Tuning a nanobody against a WG repeat-containing protein

The target is a WG repeat-containing protein from Bacteroidales, and the binder is a nanobody. All structures and binding changes here are computed predictions, not laboratory measurements.

Target sequence: MDSTNWVFVDKEMNIISEEYEDVQPFNEGYAAVKKNNLWGYIDTTFQVKISYKYDQCSSFKNGLASFEIRGGKSLIIEGYINKKGEVVWQKEYSNWQ

Starting nanobody: QVQLVESGGGLVQAGGSLRLSCAASGYLSGNTYMGWFRQAPGKEREGVAAMGLSSGTTLYADSVKGRFTISRDKGKNTVYLQMDSLKPEDTATYYCAAMPWTPDPLIVKHWGQGTQVTVSS

Structure prediction before any mutation:
């Protein structure tokens, strides 16, 4: 099977997660994972803690992660969330083109 | 983009041997692990063996320890899997994989297209 699907693997060569469209490494107890073209976050038990809704996002650093949500061609929301998935700051702007 | 090219699969009788190779094209950091996963029909893909390209550290699944040996071409992005004492249970499609080094757990980022290994009883 030729695939770009991403999985996590332990030191005993076991596949320990479902397949994702993209992933980021764990940091501060969370990993960003992509399904259905949207990012969310899982914890170290591989349970979804922040639901899939971001078009782009970062790993957590100092308890915060950046995100981007695109609301069509011209609307972009970007900001930061905490580990509960609560927005701590955001800015909305239009990209008129 | 990294592409992985496997070779060496085939038909063999139980007790026989095969040697798989996998070469990566494109950029891989020296911290990358390369190795193999396998998938038999109707079963989930499972890990077989992996090796750190820079460190030389090897990982083996328990089911292949003592029978399979992973090795590398030092200075190249190529790994080999020597499979000895093959059993019908080793029949599967073998996929080369590249895994950027991360603190536990590892992440599989790139897969090859697979090569068939069939072990007849």
């Amino acid at each position: 099977m030729d695939s770009t699907n991403w999985v996590f693997v332990d030191k005993e060569m076991n596949i320990i997660s479902e397949e994702y469209e993209d992933v980021q490494p764990f940091n501060e107890g969370y990993a960003a994972v992509k399904k259905n073209n949207l990012w969310g976050y899982i914890d170290t038990t591989f349970q979804v803690k922040i639901s899939y809704k971001y078009d782009q996002c970062s790993s957590f650093k100092n308890g915060l992660a950046s995100f981007e949500i695109r609301g069509g061609k011209s609307l972009i929301i970007e900001g930061y969330i905490n580990k509960k998935g609560e927005v701590v700051w955001q800015k909305e702007y239009s990209n008129w083109q | 983009q990294v592409q992985l090219v496997e070779s060496g699969g085939g038909l063999v009788q139980a007790g026989g041997s095969l040697r798989l190779s996998c070469a990566a094209s494109g950029y891989l950091s020296g911290n990358t692990y390369m190795g193999w996963f396998r998938q038999a029909p109707g079963k989930e893909r499972e890990g077989v063996a992996a090796m750190g390209l820079s460190s030389g550290t090897t990982l083996y699944a328990d089911s292949v320890k003592g029978r399979f040996t992973i090795s590398r071409d030092k200075g190249k992005n190529t790994v080999y899997l020597q499979m000895d004492s093959l059993k019908p249970e080793d029949t599967a499609t073998y996929y080369c994989a590249a895994m950027p080094w991360t603190p536990d757990p590892l992440i599989v980022k790139h897969w090859g297209q697979g090569t068939q290994v069939t072990v007849s009883s």

Numbering runs sequentially along each chain, without an antibody scheme, and mutations are always in the nanobody. Its CDR3 loop lies along a target strand, with L106 and V108 forming backbone hydrogen bonds to target V9 and V7. Nearby, T102, P105, I107 and K109 cover a largely hydrophobic target patch that includes W6, F8, V23, P25 and F26.

Nanobody F37, G47, A50 and L59 surround target M13, while R45 and W111 meet the target's N-terminal end. Each mutant is made from the running best and compared with it.

Problem: What does T102N+I107V do to the starting design?

Solution: It is predicted to bind better and becomes the running best. One carbon smaller than isoleucine, V107 keeps target F8 and V23 but gives up W6 and P25. Position 102 also leaves target P25, which nanobody W101 now covers. The loop may settle more comfortably, though neither mutation can be credited alone.

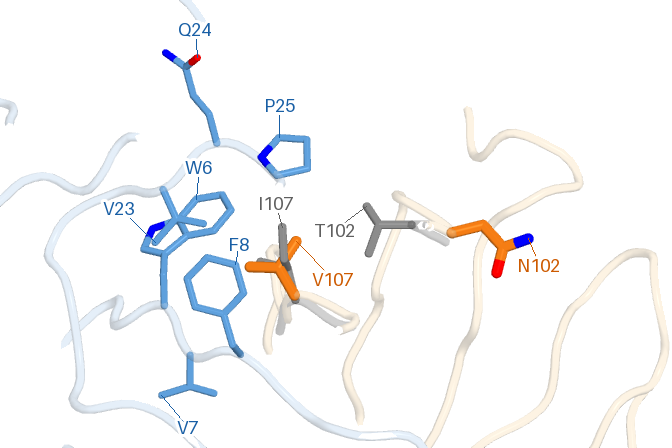
T102N+I107V, with old side chains gray, new ones orange, and target residues including F8, V23 and P25 blue. The close-ups each come from a single predicted structure, whose polar contacts are dashed; some don't hold up in repeat predictions, and the text doesn't count them.

Problem: How does A50L+K109E fare?

Solution: This mutant is predicted to bind far worse and has no reliable pose. In the running best, A50 touches target M13 and K109 lies against target W6. Leucine may crowd the methionine, and glutamate may suit the electron-rich ring less well than lysine does.

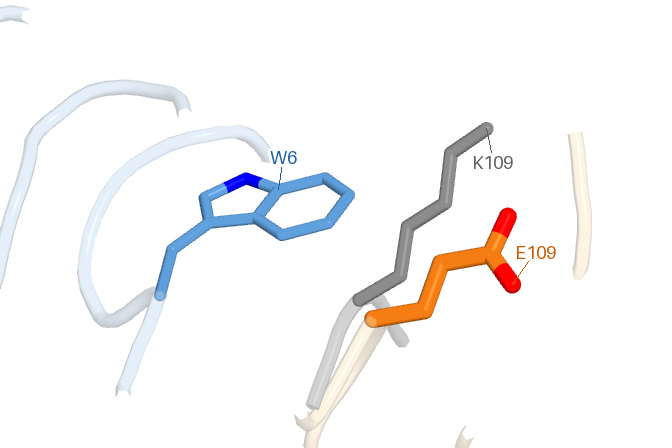
K109E beside target W6.

Problem: What follows from A50Y+V108G?

Solution: The pair is predicted to be very harmful, leaving the nanobody's placement uncertain. Tyrosine may not fit where alanine meets target M13. Glycine removes the side chain resting on target V7 and could loosen the backbone pairing there.

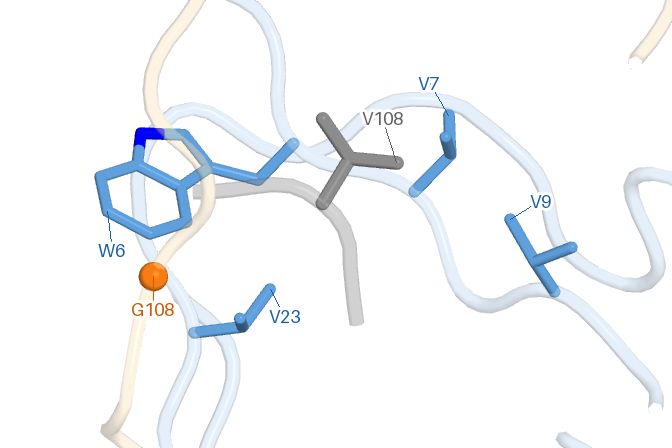
V108G laid onto the earlier pose, near target W6, V7 and V9.

Problem: Does L59P+P103A change predicted binding?

Solution: It underperforms in silico, with no dependable arrangement of the complex. L59 had leaned on target K11 and M13, whereas P103 had no lasting contact. Proline could distort the backbone at 59, but losing one at 103 could also slacken CDR3.

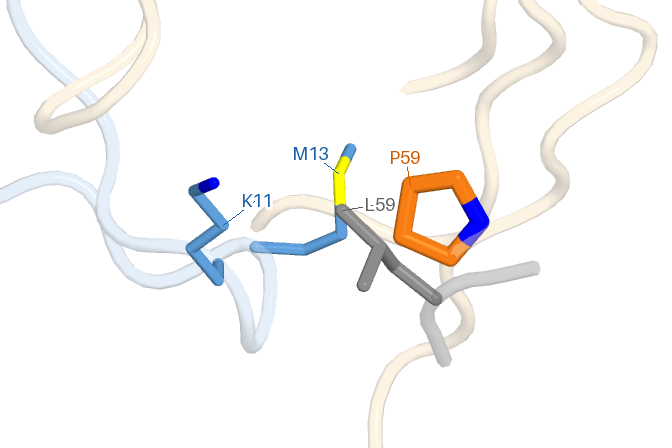
L59P with target K11 and M13.

Problem: What happens with A50F+L59V?

Solution: It is predicted to destabilize the complex greatly, and no trustworthy pose emerges. Both original residues touch target M13. Shortening 59 apparently fails to make room for a ring at 50, or sacrifices useful packing of its own.

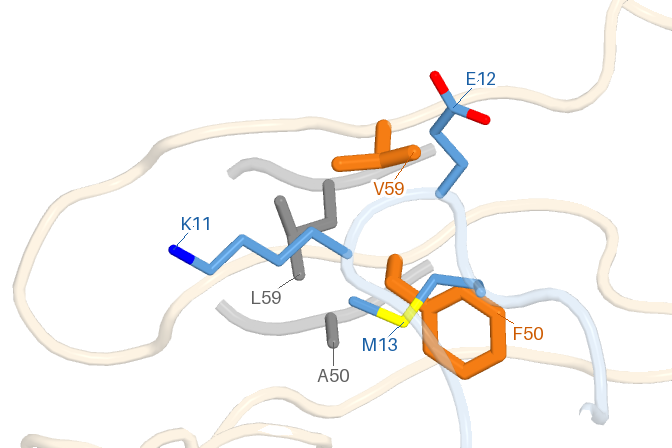
A50F+L59V around target K11, E12 and M13.

Problem: How does A50Q+L106G compare?

Solution: Predicted binding is much worse, and the new contacts cannot be assigned. Glutamine brings a longer, polar side chain to the site facing target M13. Glycine may make the backbone that bonds to target V9 too flexible.

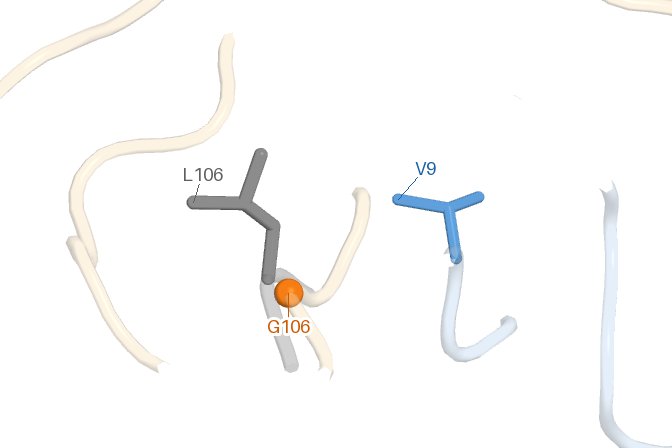
L106G next to target V9.

Problem: What is the effect of P100K+P105V?

Solution: It is predicted to bind far better and becomes the running best. V105 retains proline's contact with target F8 but releases F26, and position 100 makes no steady contact before or after. Nanobody N102 now packs against target F8 and hydrogen-bonds to the F26 backbone, while W101 moves from target P25 to K11. Removing two prolines plausibly frees the loop to refit.

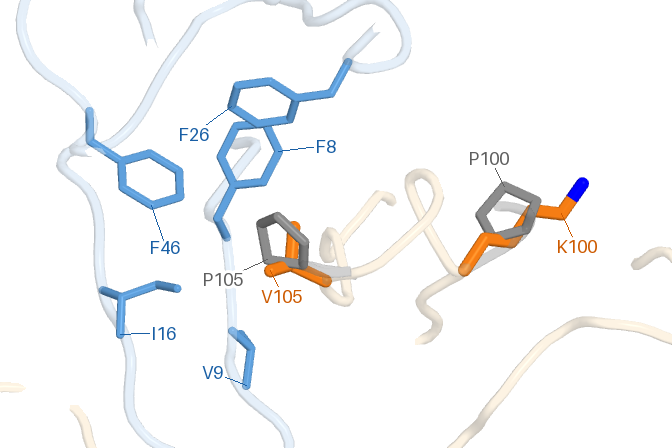
P100K+P105V with target F8, I16 and F26.

Problem: Where does L59M+L106T leave the design?

Solution: The mutant underperforms badly in silico and finds no convincing pose. The leucines had covered target K11 and M13 from position 59, and target V9 from 106. Methionine is more flexible and threonine shorter and more polar, so either could weaken this packing.

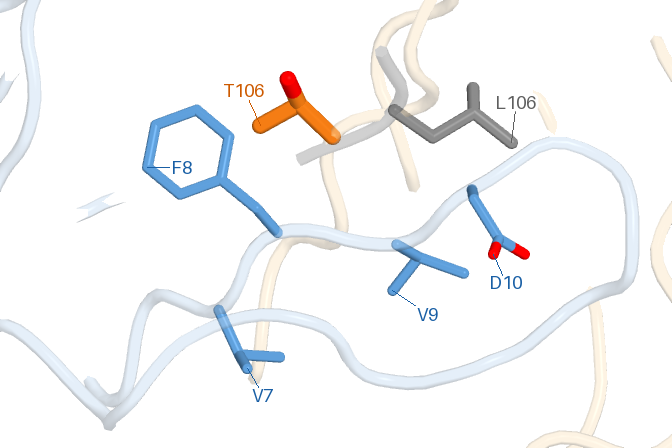
L106T laid onto the earlier pose, beside target V7 through D10.

Problem: What does V107M+K109V bring?

Solution: It is predicted to be harmful. V107 by now touches target W6 and F8; methionine keeps F8 but trades W6 for V23 and P25. V109 still meets target W6. Although D104 gains a salt bridge to target K11, nanobody N102, P103 and L106 each lose packing, suggesting a poorer fit along the loop.

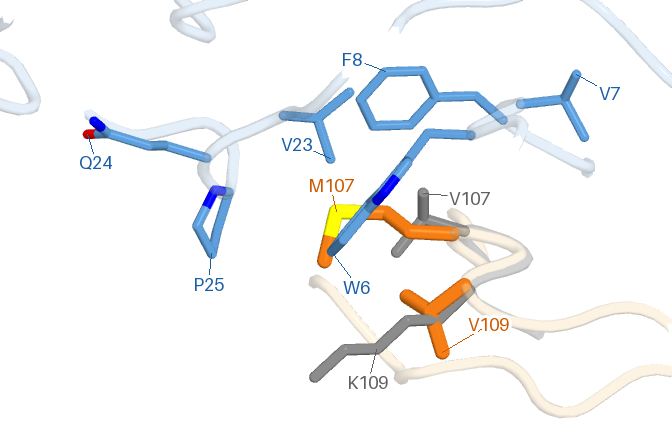
V107M+K109V with target W6, F8, V23 and P25.

Problem: How does the complex respond to N102T+P103G?

Solution: The pair is predicted to be harmless but no improvement, so the running best stays. Threonine preserves asparagine's packing on target F8 and P25 and its hydrogen bond to the F26 backbone. Glycine drops proline's contact with target F26, which seems dispensable here.

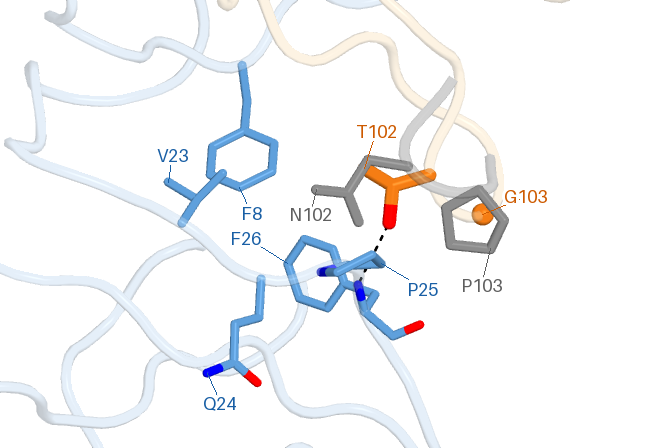
N102T+P103G facing target F8, P25 and F26.

Problem: And what about N102S+P103G?

Solution: Predicted binding is about unchanged, and the mutant is not kept. Serine loses target F8 but holds P25 and the F26 backbone bond. G103 leaves target F26, which nanobody V105 now touches. A small hydrogen-bonding side chain appears sufficient at 102.

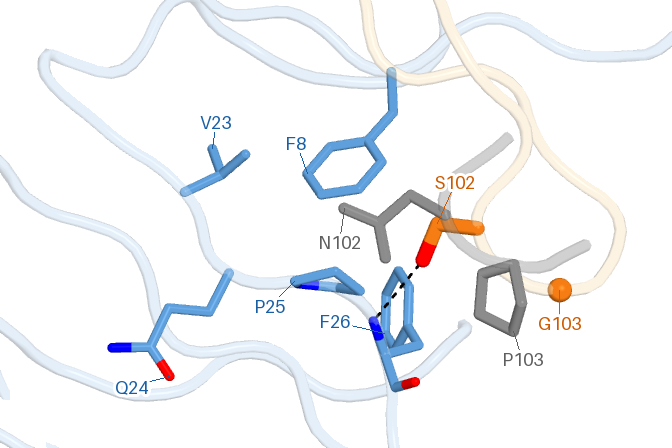
N102S+P103G near target F8, P25 and F26.

Problem: What results from N102T+P103A?

Solution: It is predicted to bind worse. T102 keeps target F8 and the F26 bond but loses P25, while A103 still touches target F26. Only position 103 separates this from N102T+P103G, so alanine is less suitable than glycine alongside T102. The contacts do not clearly explain why.

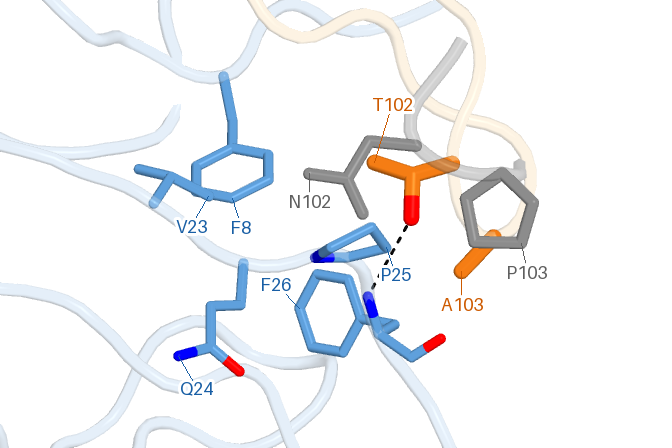
N102T+P103A beside target F8, P25 and F26.

Problem: How does L59V+L106G perform?

Solution: It is predicted to destabilize the complex severely. V59 keeps target M13 but no longer reaches K11. G106 retains the backbone bond to target V9 without leucine's packing, and nanobody G47 loses its bond to target M13. Trimming both leucines seems to disturb the interface beyond their own sites.

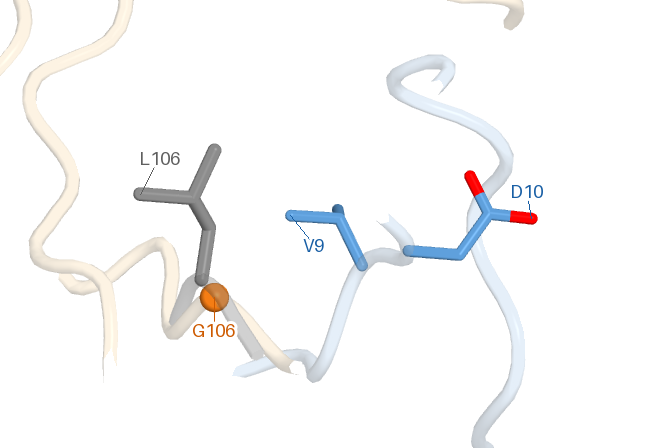
L106G with target V9 and D10.

Problem: Does V105I+L106I make a difference?

Solution: The pair underperforms in silico. I105 adds target I16, F26 and F46 to the existing F8 contact, and I106 holds target V9 as leucine did. Nanobody N102 loses target F8, but so did the tolerated serine, leaving the cause unclear. Touching more residues need not mean fitting better.

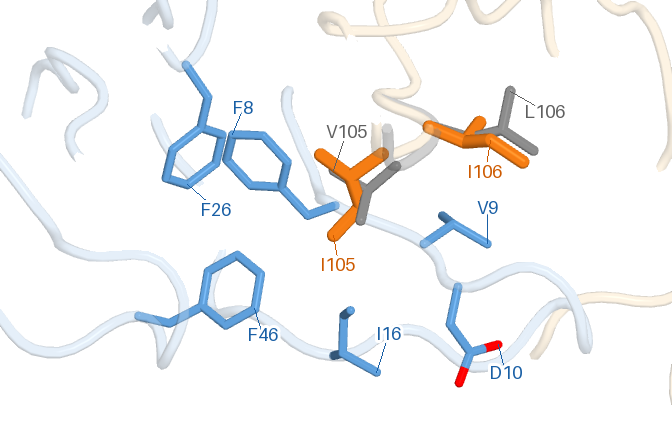
V105I+L106I among target F8, V9, I16, F26 and F46.

Problem: What comes of V105T+L106K?

Solution: These mutations are predicted to be very harmful, and the pose is unresolved. V105 and L106 had rested on target F8 and V9. Burying a hydroxyl or a charge against those nonpolar residues probably costs hydration with little in return.

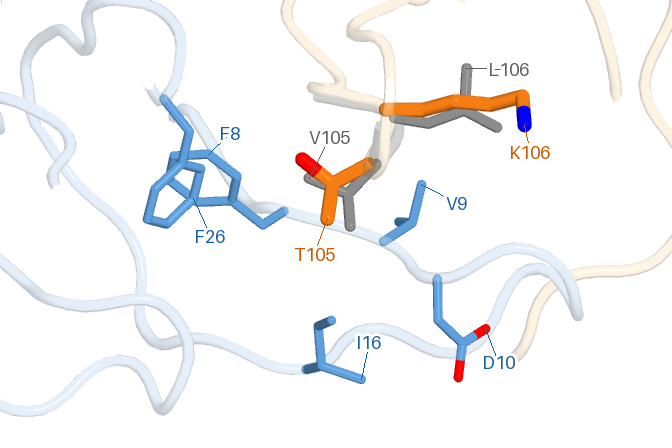
V105T+L106K near target F8, V9 and I16.

Problem: How does G30S+K109F turn out?

Solution: It outperforms the running best in silico and takes its place. F109 inherits lysine's contact with target W6, which nanobody K100 now touches too. Position 30, in CDR1, has no steady contact either way. Packing between aromatic rings is the likelier explanation, although no mutant separates the two mutations.

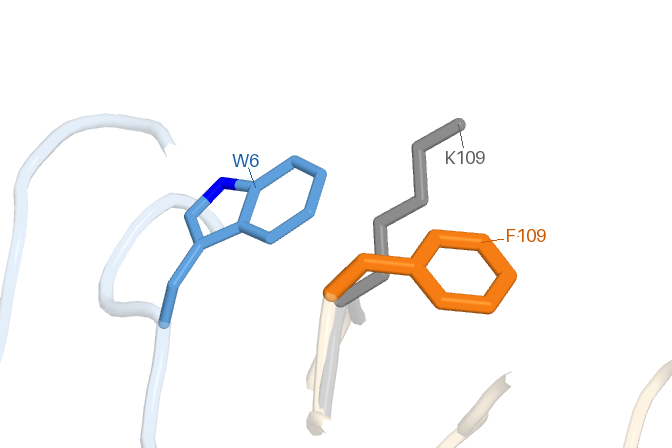
K109F beside target W6.

Problem: What does N102G+F109M do?

Solution: It is predicted to bind far worse. N102 had packed against target F8 and P25 and bonded to the backbone of both Q24 and F26; glycine does none of this. M109 stays on target W6, but nanobody K100, P103 and V105 lose contacts, as if the loop had lost an anchor.

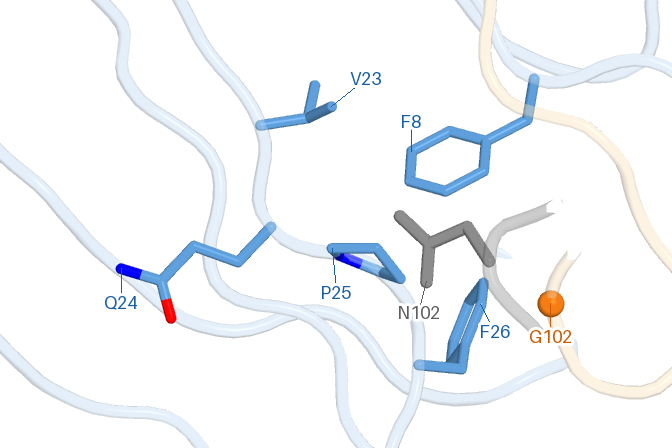
N102G with target F8, Q24, P25 and F26.

Problem: How does N102I+V107W behave?

Solution: It underperforms by a wide margin in silico. Isoleucine's side chain cannot hydrogen-bond, and position 102 disengages. W107 adds target V23 and P25 to valine's W6 and F8, yet nanobody K100, P103 and V105 again lose contacts. The missing polar group, the added bulk or both may be responsible.

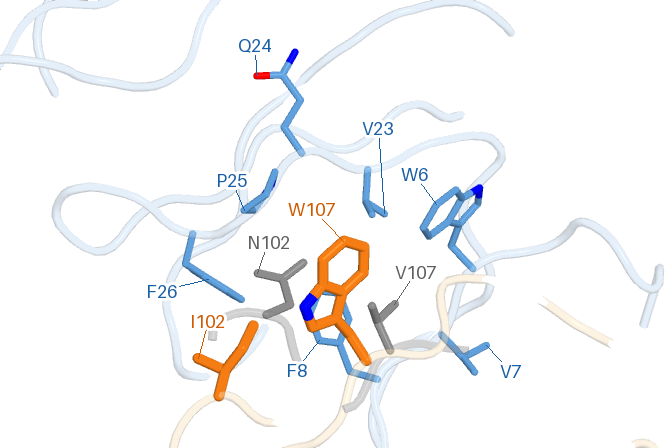
N102I+V107W with target W6, F8, V23, P25 and F26.

The best design overall carries G30S+P100K+T102N+P105V+I107V+K109F. It is predicted to bind far better than the start, with a confidently modelled interface.

Final nanobody: QVQLVESGGGLVQAGGSLRLSCAASGYLSSNTYMGWFRQAPGKEREGVAAMGLSSGTTLYADSVKGRFTISRDKGKNTVYLQMDSLKPEDTATYYCAAMKWNPDVLVVFHWGQGTQVTVSS

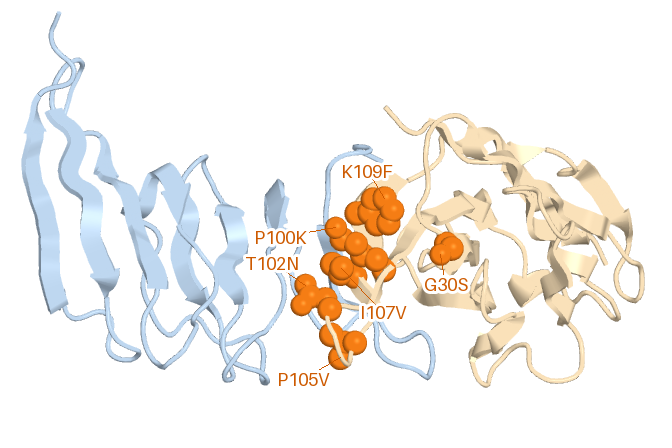
The final complex, with the target pale blue, the nanobody pale orange and side chains that differ from the start as orange spheres.

The predictions favor a binder that pairs its backbone at 106 and 108 with target V9 and V7, then covers the adjacent aromatic patch with modest hydrophobic side chains. In this nanobody, that means leucine at 106 and valine at 105, 107 and 108, with phenylalanine at 109 against target W6. They also favor replacing the prolines at 100 and 105 together, and a small polar residue at 102 that can bond to the target F26 backbone: asparagine, or threonine or serine alongside G103.

Around target M13, the favored arrangement keeps nanobody A50 small and L59 as leucine. Framework residues F37, R45, G47 and W111 also carry the interface but are never varied. The predictions argue against bulk at 50, larger residues at 105 or 107, glycine at 106 or 108, polar residues at 105 or 106, and loss of hydrogen bonding at 102. Because the mutations come in pairs, these single-position preferences remain inferences.